Student: The target is the iron-sulfur cluster assembly protein CyaY from Mannheimia succiniciproducens: MNIAEFHQNIDQIWDSIEEQLENQDIDADCERQGAVFTITFENRTQIVINKQEPLLELWLASKLGGFHFSYKNGDWLNYEGKRFWDCLAQACAAHGEEVSFA

The starting binder is an antibody Fv: VH: QVQLQESGPGLVKPSQTLSLTCSFSGFSLTNPDVAIGWIRQPSGKGLEWLAHILGSGRIDYNPSLKSRLTISKDTSKNQVSLKITSVTAADTAVYFCARNNLLINGLASWGQGTLVTVSS VL: DIQMTQSTSSLSASVGDRVTITCRASQSINGDLNWYQQKPGKAVKLLIYWAKNLYSGVPSRFSGSGSGTDYTLTISSLQQEDFATYFCQQNKGTAVTFGQGTKLEIK

Modelled complex:
């Protein structure tokens, strides 16, 4: 994955997050600022998703801690082989919102 | 080094509007992980949350006081203002502003407070 | 609103004592609870966030525990500088509420 593909892939993920949260009527606000995507919940707690361009990694921080993902065979996987989308759903649940990501 | 300082009128007459200003340094309200909160404490009593304003511009008010509260920000001056209308003796308190770290949802840095007395 | 109750308003203890301060929520808050320390003439300090997590720079003698509606702050060996008023604060919803405080006094 080159740098252009990295940004394009993650920008599509960010678009999908916004769409899926809206379609499921989740009480959360999304904000983009540079390499950072922030989800703010009703109680003001946040999930932060960050592009790590030098490593070609996607980083996720939440109430559950930090997770780092690399792109492998069509999926973003952490060191344990967990998928980004599954980890994001778990993080949303810890922040009080049940979300199903496709 | 995060610092917050409250300023207010000291004395306000009943039925008037109380205006408070929080001046801060060491961070910016353009940062999405930041909010400023206002908290008050009547003498010898507990803490009462009044409002938050987030760097995004989102505002949250204490629902029991919402009709009397207005919070606003001036990002260029690193200031947040709070107004309380139609004050009574019950509004006499020390007023604090504090930085809420939204990543942990905790009021991690507080000002020293400013006393406001509502008296005829 | 979620009400927070600290049933003990004042507590006397000696340096070296183990002290616990309790806080009860009017409904389950699922660990969305902070502890603060207030001393006269000093800025309020965050001690514990999310019920059990020690904030940066806070001494390890402080710890938090609890779940559901019942939470405790523990000071394992009380120091001279720990005489203060302690507040719990829930942050489950948009509205924030504090307990009324527990004043820890020298015996």

Where do they meet?

Tutor: Mainly along the target's E42–N43 loop and the strand running from R44 through Q46, with K63 on another loop. Binder residues carry H: or L: and are numbered sequentially along each chain; target residues have no prefix. H:H52, H:L54 and H:D60 surround R44, while L:D32 and L:W50 meet K63. All structures and effects here are computed predictions, not measurements.

Student: Does H:T30Y make the antibody bind better?

Tutor: No, predicted binding is far worse. This CDR-H1 threonine only grazes Q33, and with tyrosine there is no reliable pose. So slight a contact doesn't explain the loss.

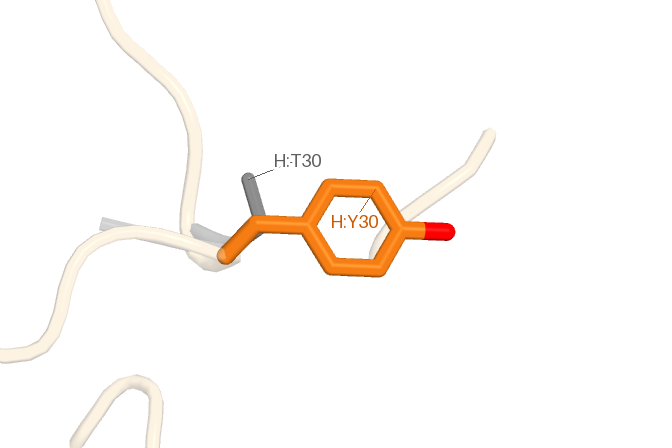
H:T30Y overlaid on the earlier pose, old side chain gray and new orange, with no target residue (blue in other close-ups) near enough to draw. Only one of the repeated predictions is pictured each time, with dashes for its possible hydrogen bonds; only those that persist from model to model count as bonds in the text.

Student: Is H:P32S tighter or looser than the start?

Tutor: Neither; predicted affinity is about the same, so the start stays. This CDR-H1 position hydrogen-bonds to Q46 through its backbone, which serine does too.

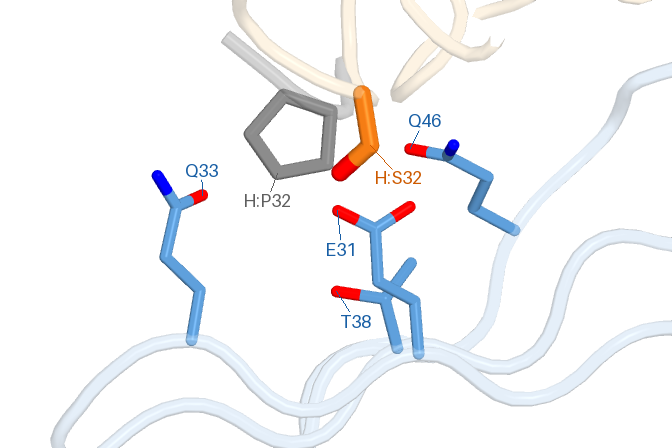
H:P32S beside target E31, Q33, T38 and Q46.

Student: What's the verdict on L:T94K?

Tutor: Favorable: stronger predicted binding makes it the best design so far. In CDR-L3, threonine's hydrogen bond to the E42 backbone gives way to lysine lying against E42, while the backbone bond to R44 remains. A long, positive side chain plausibly suits that acidic neighbor.

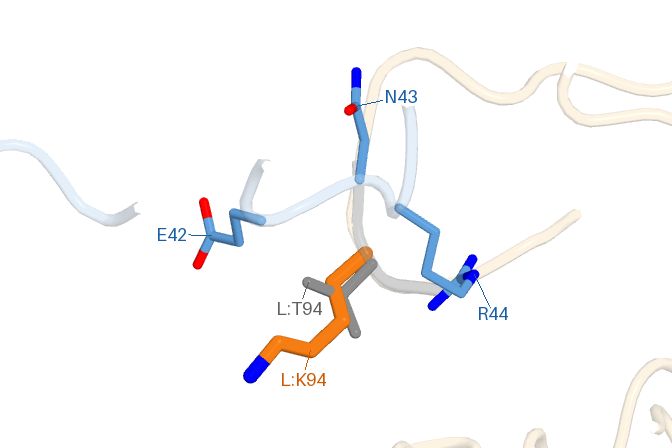
L:T94K beside target E42, N43 and R44.

Student: Does adding H:P32V + L:D32W improve binding?

Tutor: Yes, predicted binding goes up, and both mutations are kept. Valine retains the backbone bond to Q46 and adds packing against E31 and T38. In CDR-L1, tryptophan trades aspartate's salt bridge with K63 for contact across T45, K63 and H95. Broader packing probably helps, though neither mutation can be credited alone.

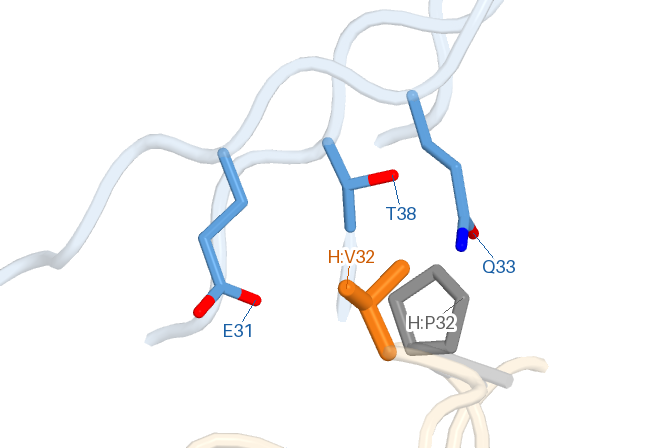
H:P32V beside target E31, Q33 and T38.

Student: Against the best design so far, is H:R58L + L:G31E tighter or looser?

Tutor: Much looser in the prediction, so the pair is dropped. The CDR-H2 arginine hydrogen-bonds to the backbone of F41 and E42; leucine's side chain cannot, and rests on R44 instead. Glycine only brushes K63, and glutamate finds no steady partner. Other contacts shift too: H:L54 leaves R44, while H:L102 gains a backbone bond with Q46. Losing arginine's bonds is a plausible cause, but two things change together.

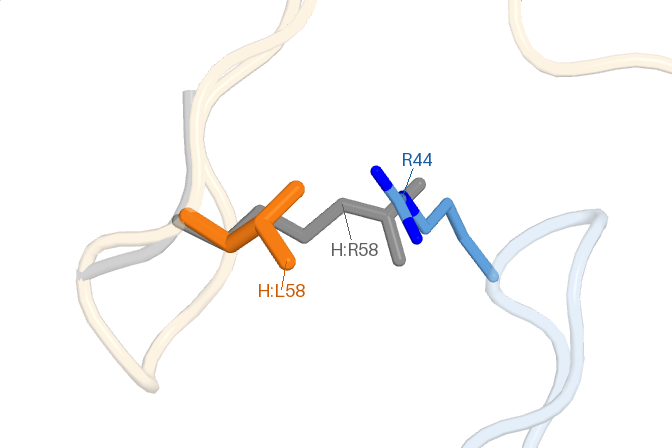
H:R58L beside target R44, with the earlier binder overlaid on the new pose.

Student: What's the verdict on H:D60W?

Tutor: Unfavorable: far weaker predicted binding, with no dependable pose. This CDR-H2 aspartate forms a salt bridge with R44. Tryptophan removes the charge and probably crowds the site, so aspartate stays.

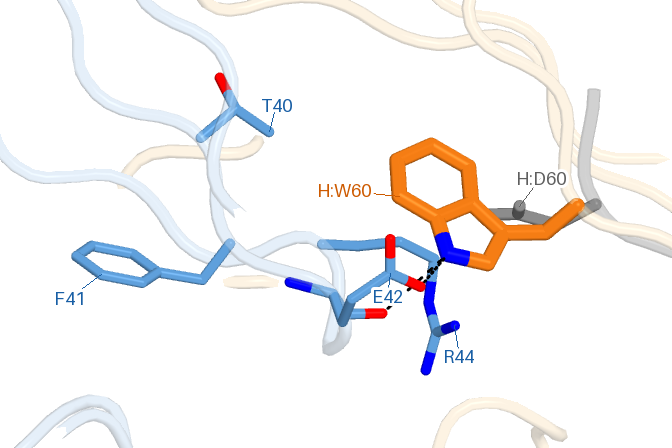
H:D60W beside target T40, F41, E42 and R44.

Student: Does H:D33N help binding?

Tutor: Yes, predicted binding improves, giving a new best design so far. The CDR-H1 aspartate hardly reaches Q46, whereas asparagine hydrogen-bonds to both T38 and Q46. Its amide can donate hydrogen bonds as well as accept them, which likely suits these neutral partners. H:V32 also gains a backbone bond to Q33, and H:S56 settles against E31.

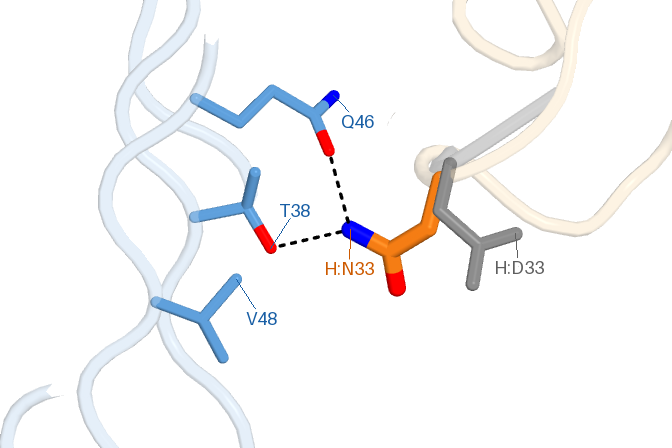
H:D33N beside target T38, Q46 and V48.

Student: Is H:V32T + H:N105L tighter or looser than that?

Tutor: Far looser by prediction, with no trustworthy pose, so neither is kept. Threonine adds polarity where valine lies against E31 and Q33. In CDR-H3, asparagine bonds to the N43 backbone and touches R44 and T45, and leucine lacks its amide. Either change could be responsible.

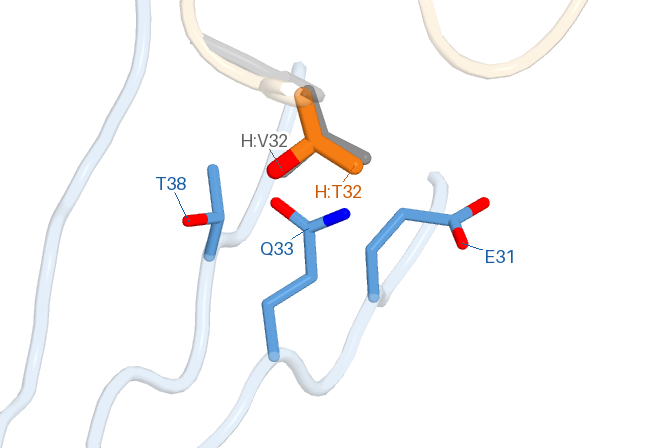
H:V32T overlaid on the earlier pose, beside target E31, Q33 and T38.

Student: How does H:N105Q + L:K92H fare?

Tutor: Unfavorably: predicted binding is far weaker, the pose is uncertain, and the pair is discarded. Glutamine keeps the amide, but its extra carbon may misplace it at N43. L:K92 in CDR-L3 bonds to N43 through its backbone, which histidine might disturb indirectly. Their effects can't be separated.

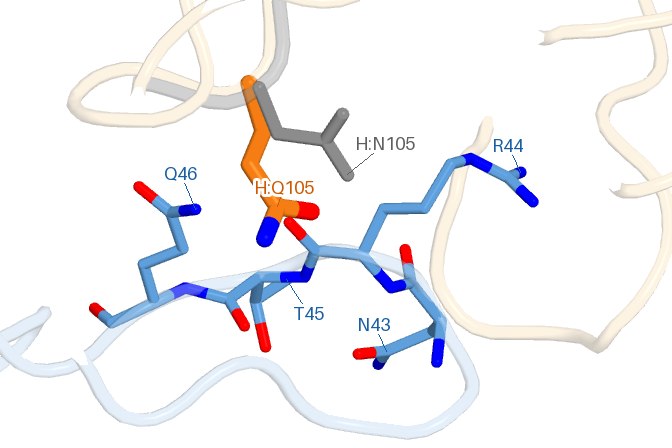
H:N105Q overlaid on the earlier pose, beside target N43, R44, T45 and Q46.

Student: Does L:K94T make it bind better?

Tutor: No, it is predicted to bind worse. Threonine recovers its hydrogen bond to the E42 backbone but gives up lysine's packing on that residue. Lysine now comes out ahead in two backgrounds, and it stays.

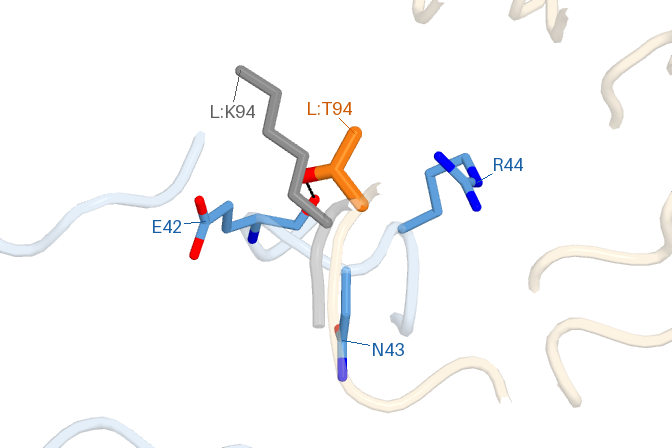
L:K94T beside target E42, N43 and R44.

Student: Tighter or looser with H:V32S + L:W32D?

Tutor: Looser, as modelled, so both are rejected. Serine holds the backbone bond to Q46 but loses valine's contacts with E31 and Q33. Aspartate restores the K63 salt bridge at the expense of tryptophan's wider coverage. The H:N33 bond to T38 and the H:S56 contact with E31 also go. This again suggests that packing matters, without showing which position matters more.

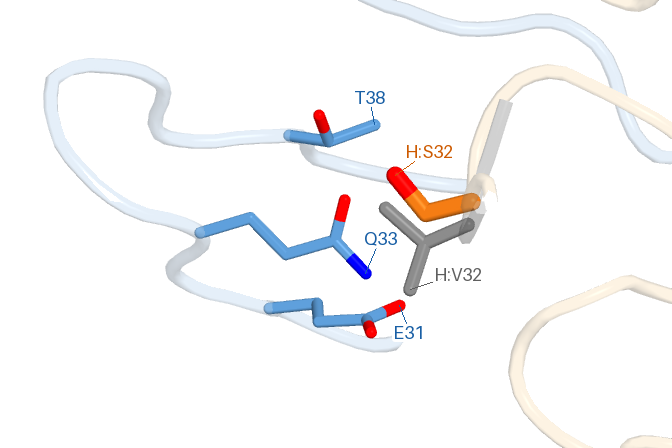
H:V32S beside target E31, Q33 and T38.

Student: What's the verdict on H:D60Q?

Tutor: Unfavorable: weaker predicted binding, so aspartate remains. Glutamine hydrogen-bonds to R44 and the E42 backbone, but cannot form the salt bridge. H:R58 gains one with D27, while CDR-H1 loses bonds to Q33 and T38. With both neutral replacements doing worse, R44 appears to want a negative partner here.

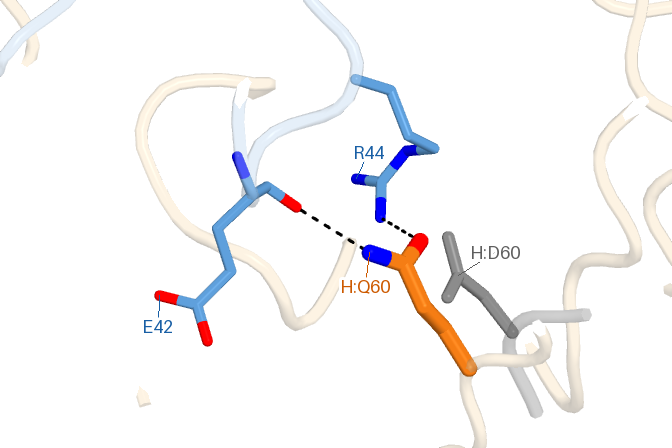
H:D60Q beside target E42 and R44.

Student: Does H:R58S improve binding?

Tutor: No, predicted binding falls sharply and no convincing pose emerges, so arginine stays. Serine is probably too short to reach the backbone of F41 and E42. This single mutation shows arginine's value despite its closeness to the similarly charged R44.

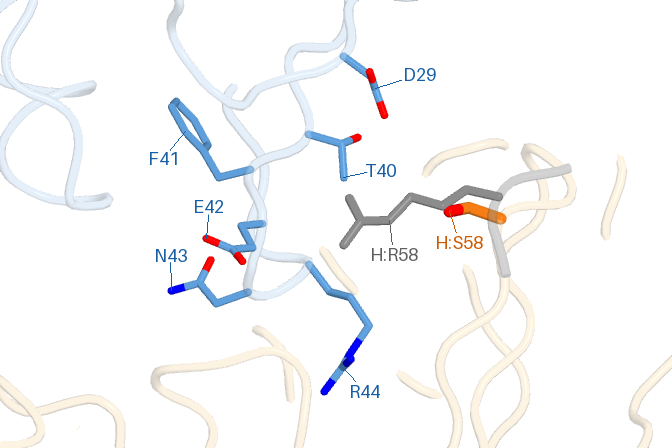
H:R58S beside target D29 and T40 through R44.

Student: Is H:V32Q a tighter or a looser binder?

Tutor: Looser in the prediction, so valine stays. Glutamine still touches E31 and Q33, keeps the backbone bond to Q46, and adds a hydrogen bond to T38. However, the backbone bond to Q33 disappears and H:S56 leaves E31. Compact valine may simply fit better than a long, flexible side chain.

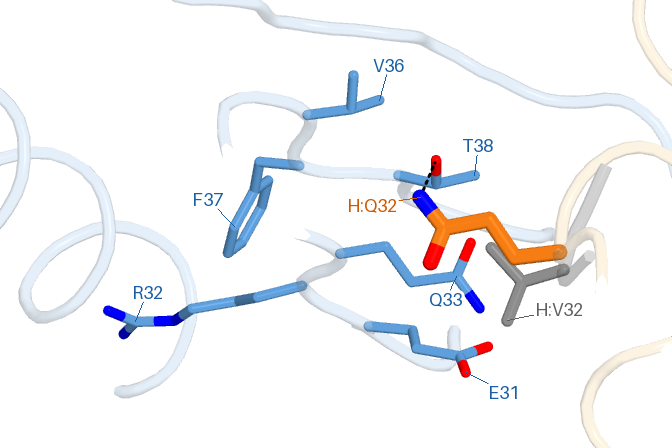
H:V32Q beside target residues including E31, Q33 and T38.

Student: What's the verdict on L:G31D?

Tutor: Indifferent: no real change in predicted binding, and glycine is retained. Either residue at this CDR-L1 position only skims K63, so the added charge makes no salt bridge. That tolerance also points toward H:R58L as the main problem in its earlier pairing with L:G31E.

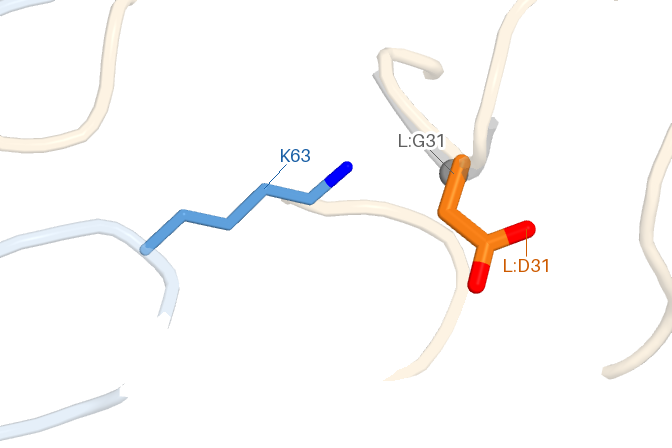
L:G31D beside target K63.

Student: Does L:W32H + L:V96Y bind better?

Tutor: No, it is predicted to bind far worse and is set aside. Histidine keeps contact with K63 and H95 and bonds to the A94 backbone, but loses T45. In CDR-L3, tyrosine presses against R44, which valine scarcely reaches. H:V32 loses its bond to Q33, and H:S56 its contact with E31. The smaller ring, crowding around R44, or both could be responsible.

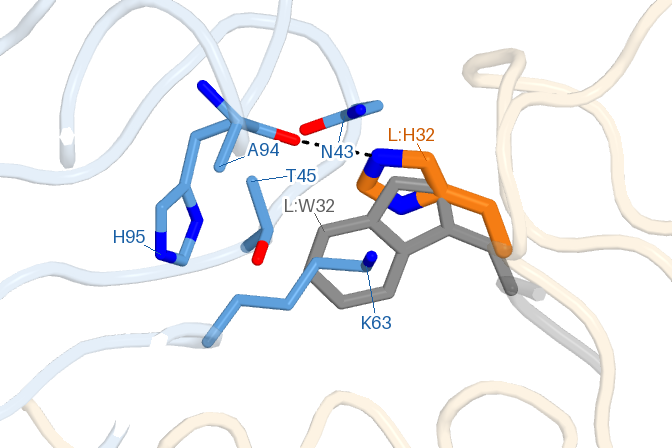
L:W32H beside target N43, T45, K63, A94 and H95.

Student: Is H:L103I tighter or looser than the best design so far?

Tutor: Neither; predicted affinity roughly matches, so leucine stays. This CDR-H3 leucine lightly touches Q46 and V48, and isoleucine sits more firmly against V48. Exchanging such similar hydrophobic side chains seems to matter little here.

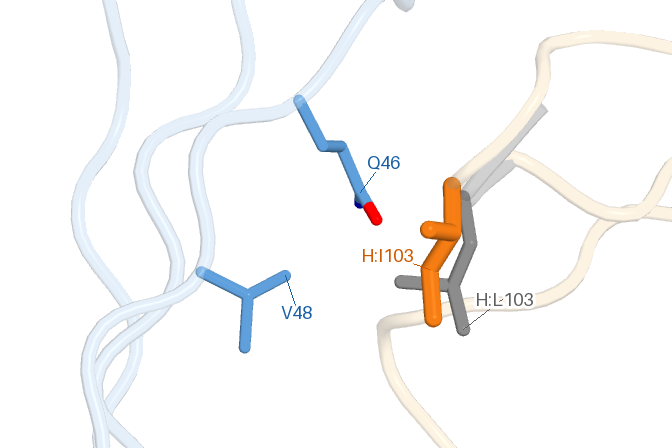
H:L103I beside target Q46 and V48.

Student: Which design is best overall?

Tutor: The one carrying H:P32V + H:D33N + L:D32W + L:T94K. It has a confidently modelled interface and is predicted to bind far better than the start: VH: QVQLQESGPGLVKPSQTLSLTCSFSGFSLTNVNVAIGWIRQPSGKGLEWLAHILGSGRIDYNPSLKSRLTISKDTSKNQVSLKITSVTAADTAVYFCARNNLLINGLASWGQGTLVTVSS VL: DIQMTQSTSSLSASVGDRVTITCRASQSINGWLNWYQQKPGKAVKLLIYWAKNLYSGVPSRFSGSGSGTDYTLTISSLQQEDFATYFCQQNKGKAVTFGQGTKLEIK

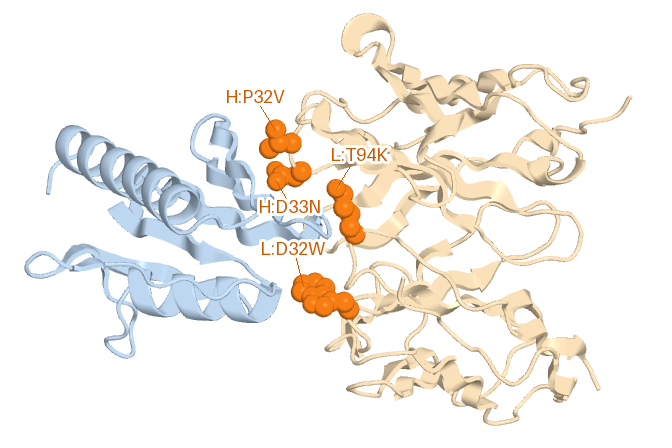
The whole final complex, target pale blue and binder pale orange, with side chains that differ from the start as orange spheres.

Student: What does this target want from a binder?

Tutor: The predictions favor a precise polar grip on F41 through R44: negative H:D60 opposite R44, long H:R58 donating hydrogen bonds to the target backbone, and L:K94 against E42. H:N105 and L:K92 hold N43, though they are only varied alongside other mutations.

On one flank, the predictions favor a neutral amide at H:33 for T38 and Q46, and compact valine at H:32 against E31 and Q33. On the other, they favor designs with broad, aromatic L:W32 across T45, K63 and H95, although its contribution is never isolated. L:31 and H:103 each tolerate a substitution without gain.

They disfavor tyrosine at H:30, neutralizing H:60, and shorter, uncharged residues at H:58. An extra hydrogen bond is not enough reason to choose a residue: H:Q32, H:Q60 and L:T94 each add one, and each is predicted to bind more weakly.